Student: The target is a RelE/ParE family toxin from a Verrucomicrobiota type II toxin-antitoxin system, and the binder is a nanobody.

Target: MSRTLLYHSAIQREIRGILNYYEDISEQLADDFWDELTSAFDYARRFPFLHHFDPSGRRRCNLKRFPYHFLFLVTDLEIKVTVVRHNSRNPDYGALRR

Starting nanobody: QVQLQESGGGLVQAGDSLRLSCAASGRTGYLLSMGWFRQAPGKEREFVAASGRGTYYADSVKGRFTISRNNAKNTVYLQMNSLKPEDTAVYYCVAGILVIDLRARLLDGYDYWGQGTQVTVSS

In silico complex, binder last:
């Protein structure tokens, strides 16, 4: 079954900030980050229950190449990404978003 | 950087049609949504239409305006039919990363803005 992939309203600003950061280093790094992130979103949508839980109780997907992860909620019909943050970010940041 | 270039604005009479175009150039691979806002003299910018994961229209233009998109050219179009004097405004092309349904009508949902093109509809 295919769940709908949804995003909290803050996700756009979080991704924009990260892309701007990598663009300042190199355009290729920004492209690589975007490709990995969007692939990881799709993987989480397709196989949500293969993802471990963050201490907040949300499902978590760690990126491989980049020091970022996202948290998400799963329902019968939807996967909702609620935060994209750096691995070193305060673990309370965005953790309770619905 | 992304640049947006509008074209197609002008002076027309009420009842006429006009087609706006907006081409995105630069690093366009992140752009998932494109659309249009407008600003009449003395008023705030207002949403007109957007094309992203869905298609959205302001109530004031539904049935008269049609947004369409050529993704291969990173170009969005606004076909404006049955134009009224109230449609007079500067029309801004907008584009954004991952603009969700709830934010598709909001100014802060879009990362990039064009220079604007004037549309003037006379009686």
């Amino acid at each position: 079954m295919s769940r709908t992939l949804l995003y909290h309203s803050a996700i756009q600003r979080e991704i924009r900030g990260i892309l701007n950061y990598y663009e300042d280093i190199s355009e290729q790094l920004a492209d690589d980050f975007w490709d990995e992130l969007t692939s990881a979103f799709d993987y989480a949508r397709r196989f949500p229950f293969l993802h471990h839980f963050d201490p907040s109780g949300r499902r978590r997907c760690n990126l491989k190449r980049f020091p970022y992860h996202f948290l998400f909620l799963v329902t019968d019909l939807e996967i909702k990404v609620t935060v994209v943050r750096h691995n070193s970010r305060n673990p309370d940041y965005g953790a309770l978003r619905r | 950087q992304v640049q947006l270039q509008e074209s197609g604005g002008g002076l027309v009479q009420a009842g006429d049609s006009l087609r706006l175009s907006c081409a995105a150039s630069g690093r366009t691979g992140y752009l998932l949504s494109m659309g249009w806002f407008r600003q009449a003299p003395g008023k705030e910018r207002e949403f007109v239409a957007a094309s992203g994961r869905g298609t959205y229209y302001a109530d004031s233009v539904k049935g008269r305006f049609t947004i369409s998109r050529n993704n291969a050219k990173n170009t969005v179009y606004l076909q404006m039919n049955s134009l009224k004097p109230e449609d007079t405004a500067v029309y801004y092309c907008v584009a954004g990363i991952l603009v969700i349904d709830l934010r598709a009508r909001l100014l802060d949902g879009y990362d990039y803005w064009g220079q604007g093109t004037q549309v003037t509809v006379s009686s």

How does it sit?

Tutor: Every structure and binding change here comes from computation, with no measurement to confirm it. Numbering is sequential along each chain. In the nanobody's CDR1, R27 forms salt bridges with target E23, E27 and D31, while Y30 and L32 lie against target W34. In CDR3, I97 also touches W34, L98 and I100 rest on target Y7, and D111 pairs with target R16.

Student: The first round is V99K, in CDR3. The valine only grazes target Q12.

Tutor: Predicted affinity falls, and no reliable pose emerges. So faint a starting contact doesn't explain the loss.

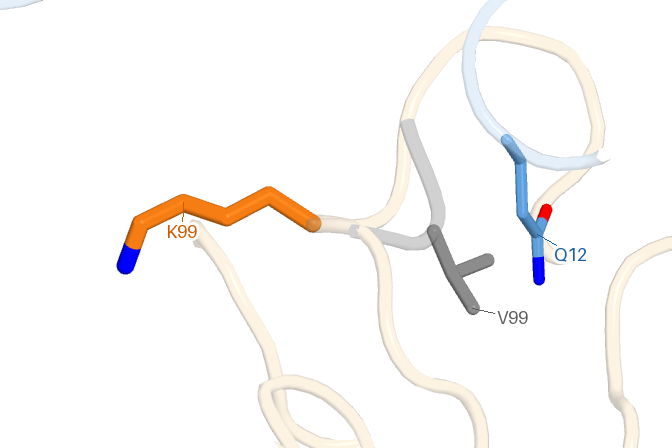
V99K overlaid on the earlier pose near Q12, with the old side chain gray, the new one orange and target residues blue. Throughout, dashed lines are the polar contacts of just the one model drawn; the text follows the consensus of the predictions, so the two can differ.

Student: What about R27P, replacing the arginine that pairs with target E23, E27 and D31?

Tutor: It is a poorer predicted binder, with an uncertain pose. Proline has no charge to offer that acidic patch, and it may also constrain the loop.

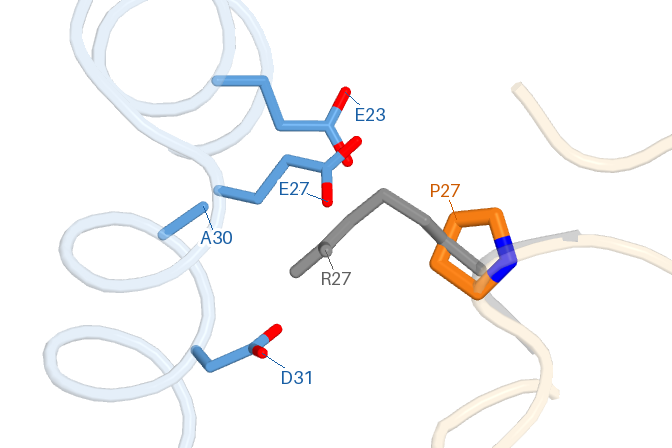
R27P overlaid on the earlier pose, with target E23, E27 and D31.

Student: Next is I97V. The isoleucine touches target W34, and its backbone hydrogen-bonds to target Q12.

Tutor: That is computed to be unfavorable. The placement is unreliable, but valine, one carbon shorter, may fill the space less well.

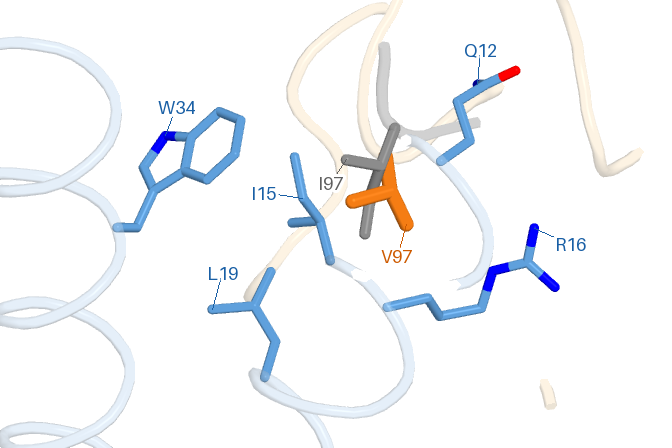
I97V with target Q12, I15 and W34.

Student: Now G29Y, V99Y and G109A together. G29 brushes target W34, V99 brushes target Q12, and G109 bonds to Q12 through its backbone.

Tutor: Predicted affinity rises, and all three enter the running best. Y29 lies against target D31, W34 and D35, hydrogen-bonding to D35. Y99 only skims target Y7, and A109 keeps the backbone bond. Nearby, Y30 gains a bond to target E23, while I97 loses its W34 contact and Q12 bond but reaches I15. Y29's added surface is a plausible contributor, though no mutation is isolated.

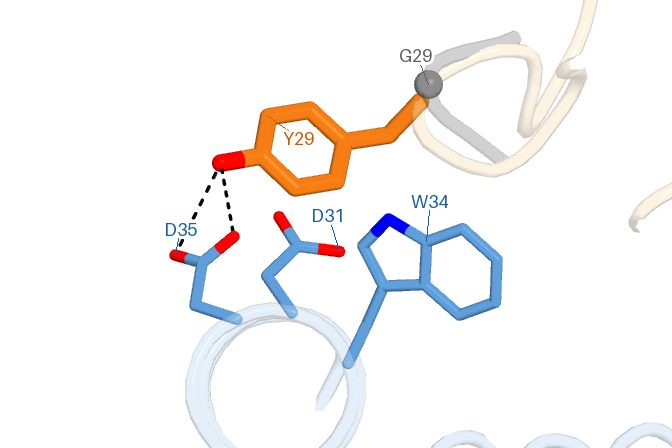
G29Y with target D31, W34 and D35.

Student: L32W enlarges the CDR1 leucine resting on target W34. What happens?

Tutor: The result is a poorer predicted binder. Tryptophan touches both W34 and T38 on the target, but Y30 loses target A30, and D108 loses a backbone bond to target Q12. The bulky ring may shift the fit.

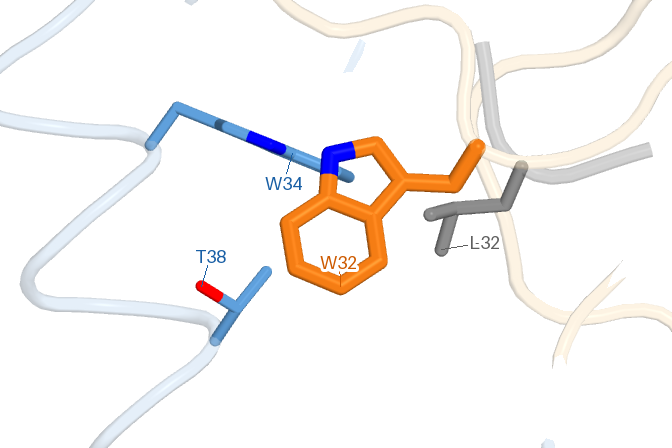
L32W with target W34 and T38.

Student: And R27N, at the arginine facing the target's three acidic residues?

Tutor: Predicted affinity falls sharply, and the pose is doubtful. Asparagine can hydrogen-bond but is short and neutral. Together with the proline result, this suggests that the patch needs arginine's charge and reach.

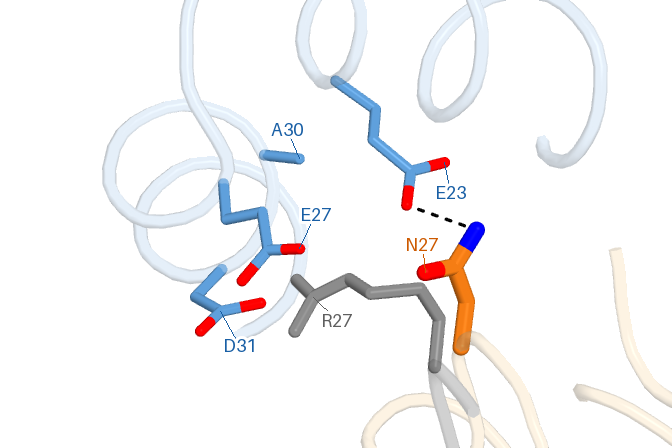
R27N with target E23, E27 and D31.

Student: Then Y30I. This tyrosine contacts target L19, E23, A30 and W34, and hydrogen-bonds to E23 and D31.

Tutor: The mutation is computed to be unfavorable, with no dependable pose. Isoleucine remains hydrophobic but lacks the flat ring and hydroxyl that probably suit this partly oily, partly acidic surface.

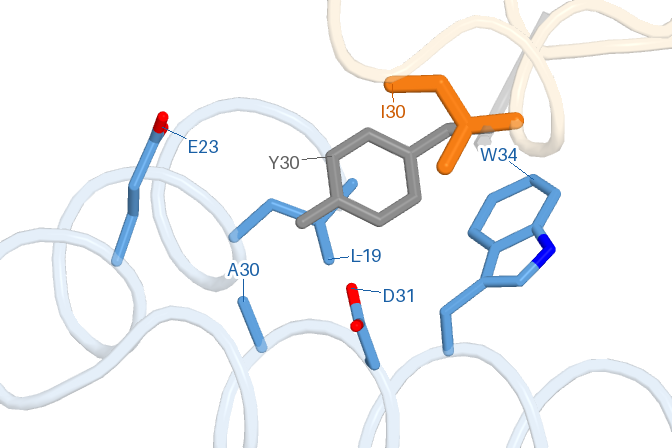
Y30I with target L19, E23, D31 and W34.

Student: How about L32F, I97K and D108A? L32 touches target W34, I97 now touches I15 and R16, and D108's backbone bonds to Q12.

Tutor: This is a much poorer predicted binder, and its placement is unresolved. Lysine beside the target's hydrophobic I15 and positive R16 could be costly, but the three effects can't be separated.

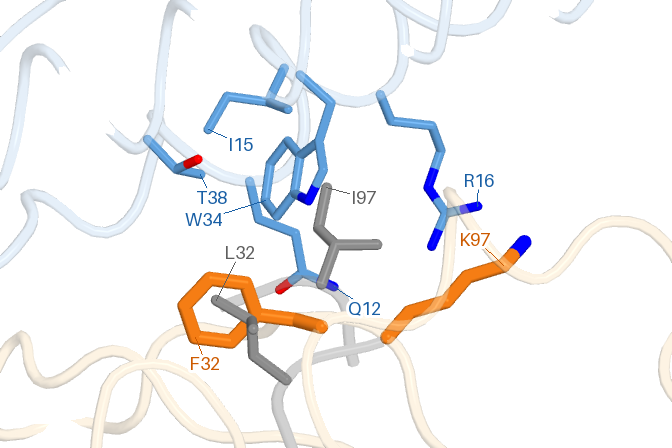
I97K and L32F with target I15, R16 and W34.

Student: Next come Y29G, Y30G and D108E. The tyrosines span the target from L19 to D35, and D108 has its backbone bond to Q12.

Tutor: Predicted affinity falls steeply, leaving no trustworthy pose. Two glycines remove much of the contact surface and may loosen CDR1, though D108E could contribute too.

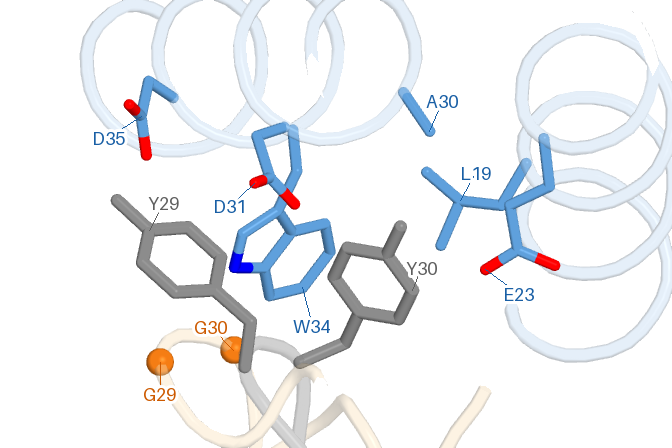
Y30G and Y29G with target L19, E23, W34 and D35.

Student: Y110A trims a CDR3 tyrosine that hardly touches target Q12. What follows?

Tutor: It is computed to be unfavorable. Alanine also just skims Q12, while I97 regains target W34 and Y30 loses target A30. These contacts offer no clear explanation, though the ring might support the loop's shape.

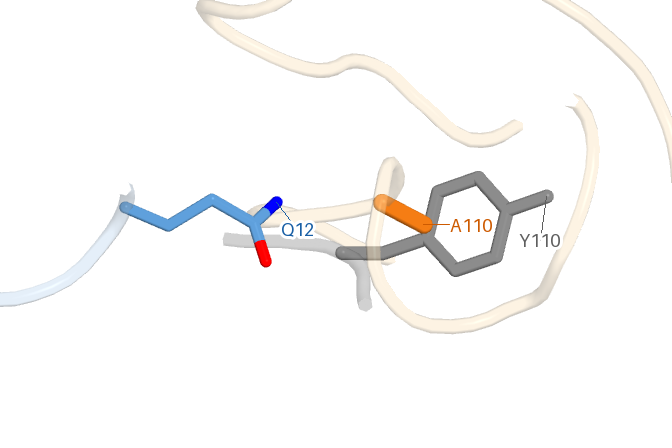
Y110A with target Q12.

Student: What about L102D? That CDR3 leucine makes no consistent contact with the target.

Tutor: It gives a better predicted binder and joins the running best. D102 rests against L6 on a target strand, and I97 regains target W34. No new salt bridge appears, so the gain may come from how the loop settles.

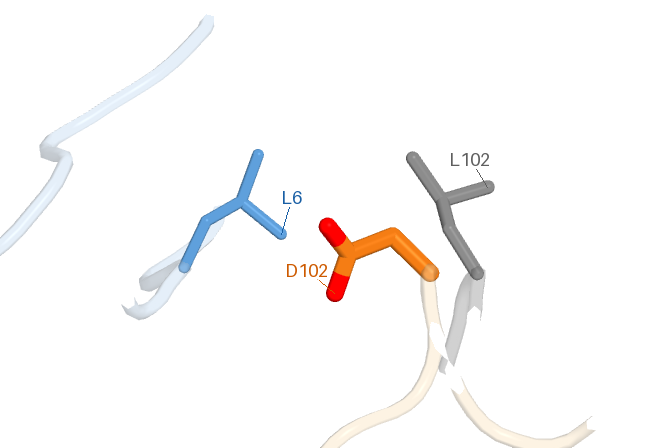
L102D with target L6.

Student: Now I100R. In the running best, this isoleucine only brushes target Q12.

Tutor: Predicted affinity rises substantially, and R100 is carried forward. It lies against target Y7 and hydrogen-bonds to both Y7's backbone and Q12. L98 trades target I11 for I15, while I97 loses R16 and R53 loses a bond to the backbone of target L5. Arginine's length and hydrogen-bond donors probably let it link the target's strand and helix, which isoleucine's side chain cannot do.

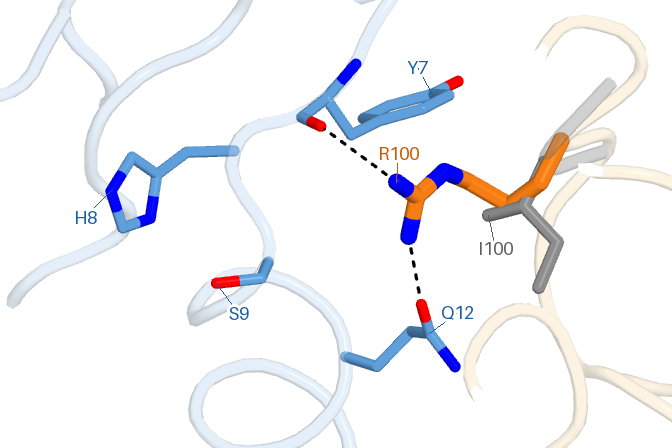
I100R with target Y7, H8, S9 and Q12.

Student: Then Y30V, D102L and Y110N together. Y30 contacts target L19, E23 and W34, D102 touches L6, and Y110 grazes Q12.

Tutor: The combination is computed to be strongly unfavorable, without a reliable pose. It undoes L102D and removes two tyrosines whose individual replacement already lowered predicted affinity, so all three may contribute.

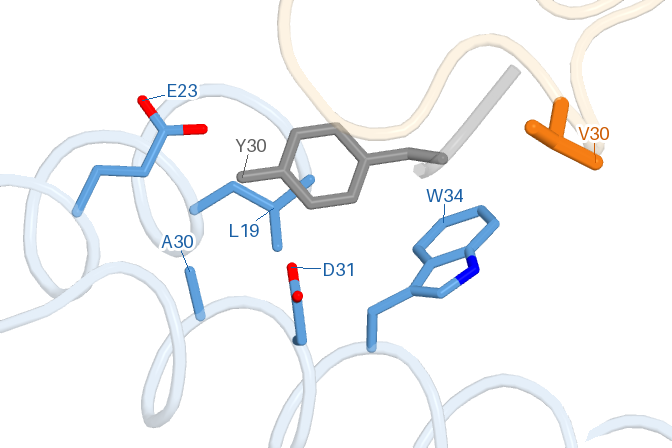
Y30V overlaid on the earlier pose, with target L19, E23 and W34.

Student: L32Q puts a polar residue in place of the leucine on target W34. How does it fare?

Tutor: Predicted affinity falls. Glutamine still touches W34 and Y30 gains a bond to target D31, but D108 loses its bond to Q12, as with tryptophan. Leucine's moderate size and hydrophobicity seem to suit this spot better than either.

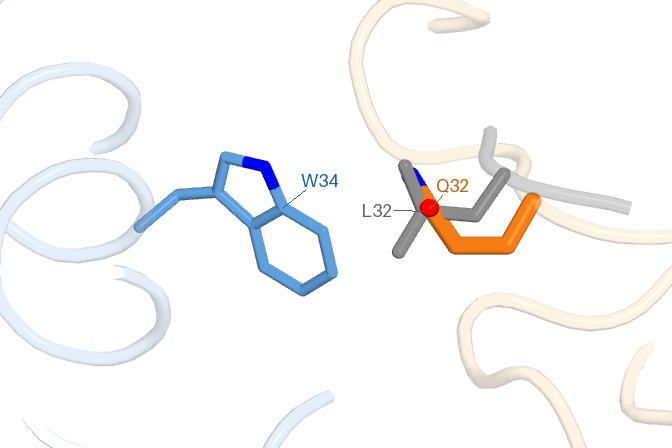
L32Q with target W34.

Student: And Y29K? The tyrosine contacts target D31, W34 and D35, with a hydrogen bond to D35.

Tutor: Predicted affinity is essentially unchanged, so the running best keeps Y29. Lysine still lies against D31 and W34 and forms a salt bridge with D35, while Y30's bond moves from target E23 to D31. Either residue apparently supplies both a packing surface and a partner for D35.

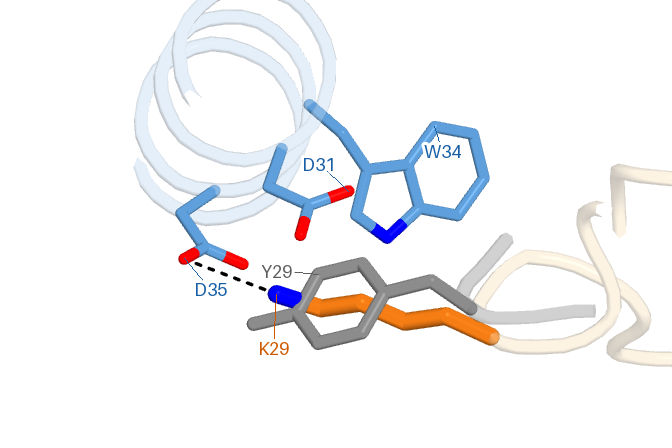
Y29K with target D31, W34 and D35.

Student: What about Y29L, Y30F and D111E? Y29 bonds to target D35 and Y30 to E23, both touch W34, and D111 bonds to Q12 and pairs with R16.

Tutor: That makes a far poorer predicted binder, with an uncertain pose. Both hydroxyls disappear, and the longer acid may fit Q12 and R16 less well. Which change matters most is unknown.

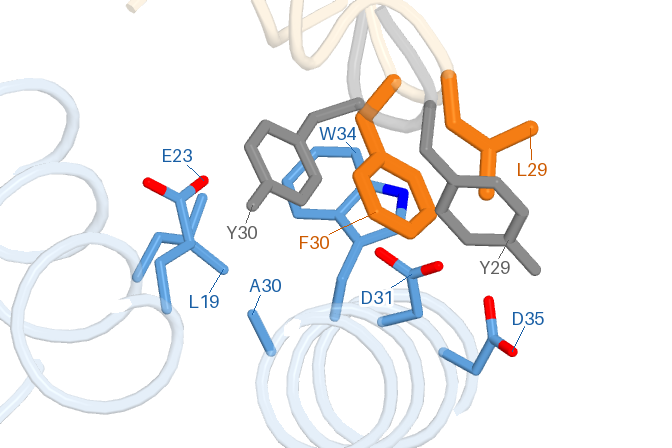
Y30F and Y29L overlaid on the earlier pose, with target E23, W34 and D35.

Student: Which design is best overall?

Tutor: The one carrying G29Y, V99Y, I100R, L102D and G109A. It is a much better predicted binder than the start, with a confidently modelled interface.

Final nanobody: QVQLQESGGGLVQAGDSLRLSCAASGRTYYLLSMGWFRQAPGKEREFVAASGRGTYYADSVKGRFTISRNNAKNTVYLQMNSLKPEDTAVYYCVAGILYRDDRARLLDAYDYWGQGTQVTVSS

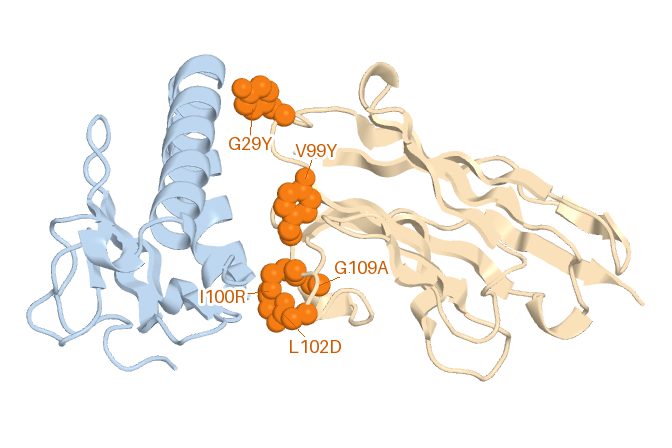
The final complex, with the target pale blue, the binder pale orange and side chains that differ from the start as orange spheres.

Student: So what does this target want from a binder?

Tutor: In CDR1, the predictions favor arginine at 27 for the target's acidic patch, tyrosine at 30 across target L19, E23 and W34, and leucine at 32 against W34. At 29, tyrosine or lysine can cover W34 while bonding to D35.

In CDR3, they favor isoleucine at 97 against target I15 and W34, arginine at 100 linking target Y7 and Q12, and aspartate at 102 beside target L6. L98's packing and D111's salt bridge to target R16 complete the modelled interface, although neither is varied alone.

They argue against removing the charge at 27, shortening 97, replacing the ring at 30, or making 32 bulky or polar. They also disfavor lysine at 99 and alanine at 110, even though both positions make little contact with the target.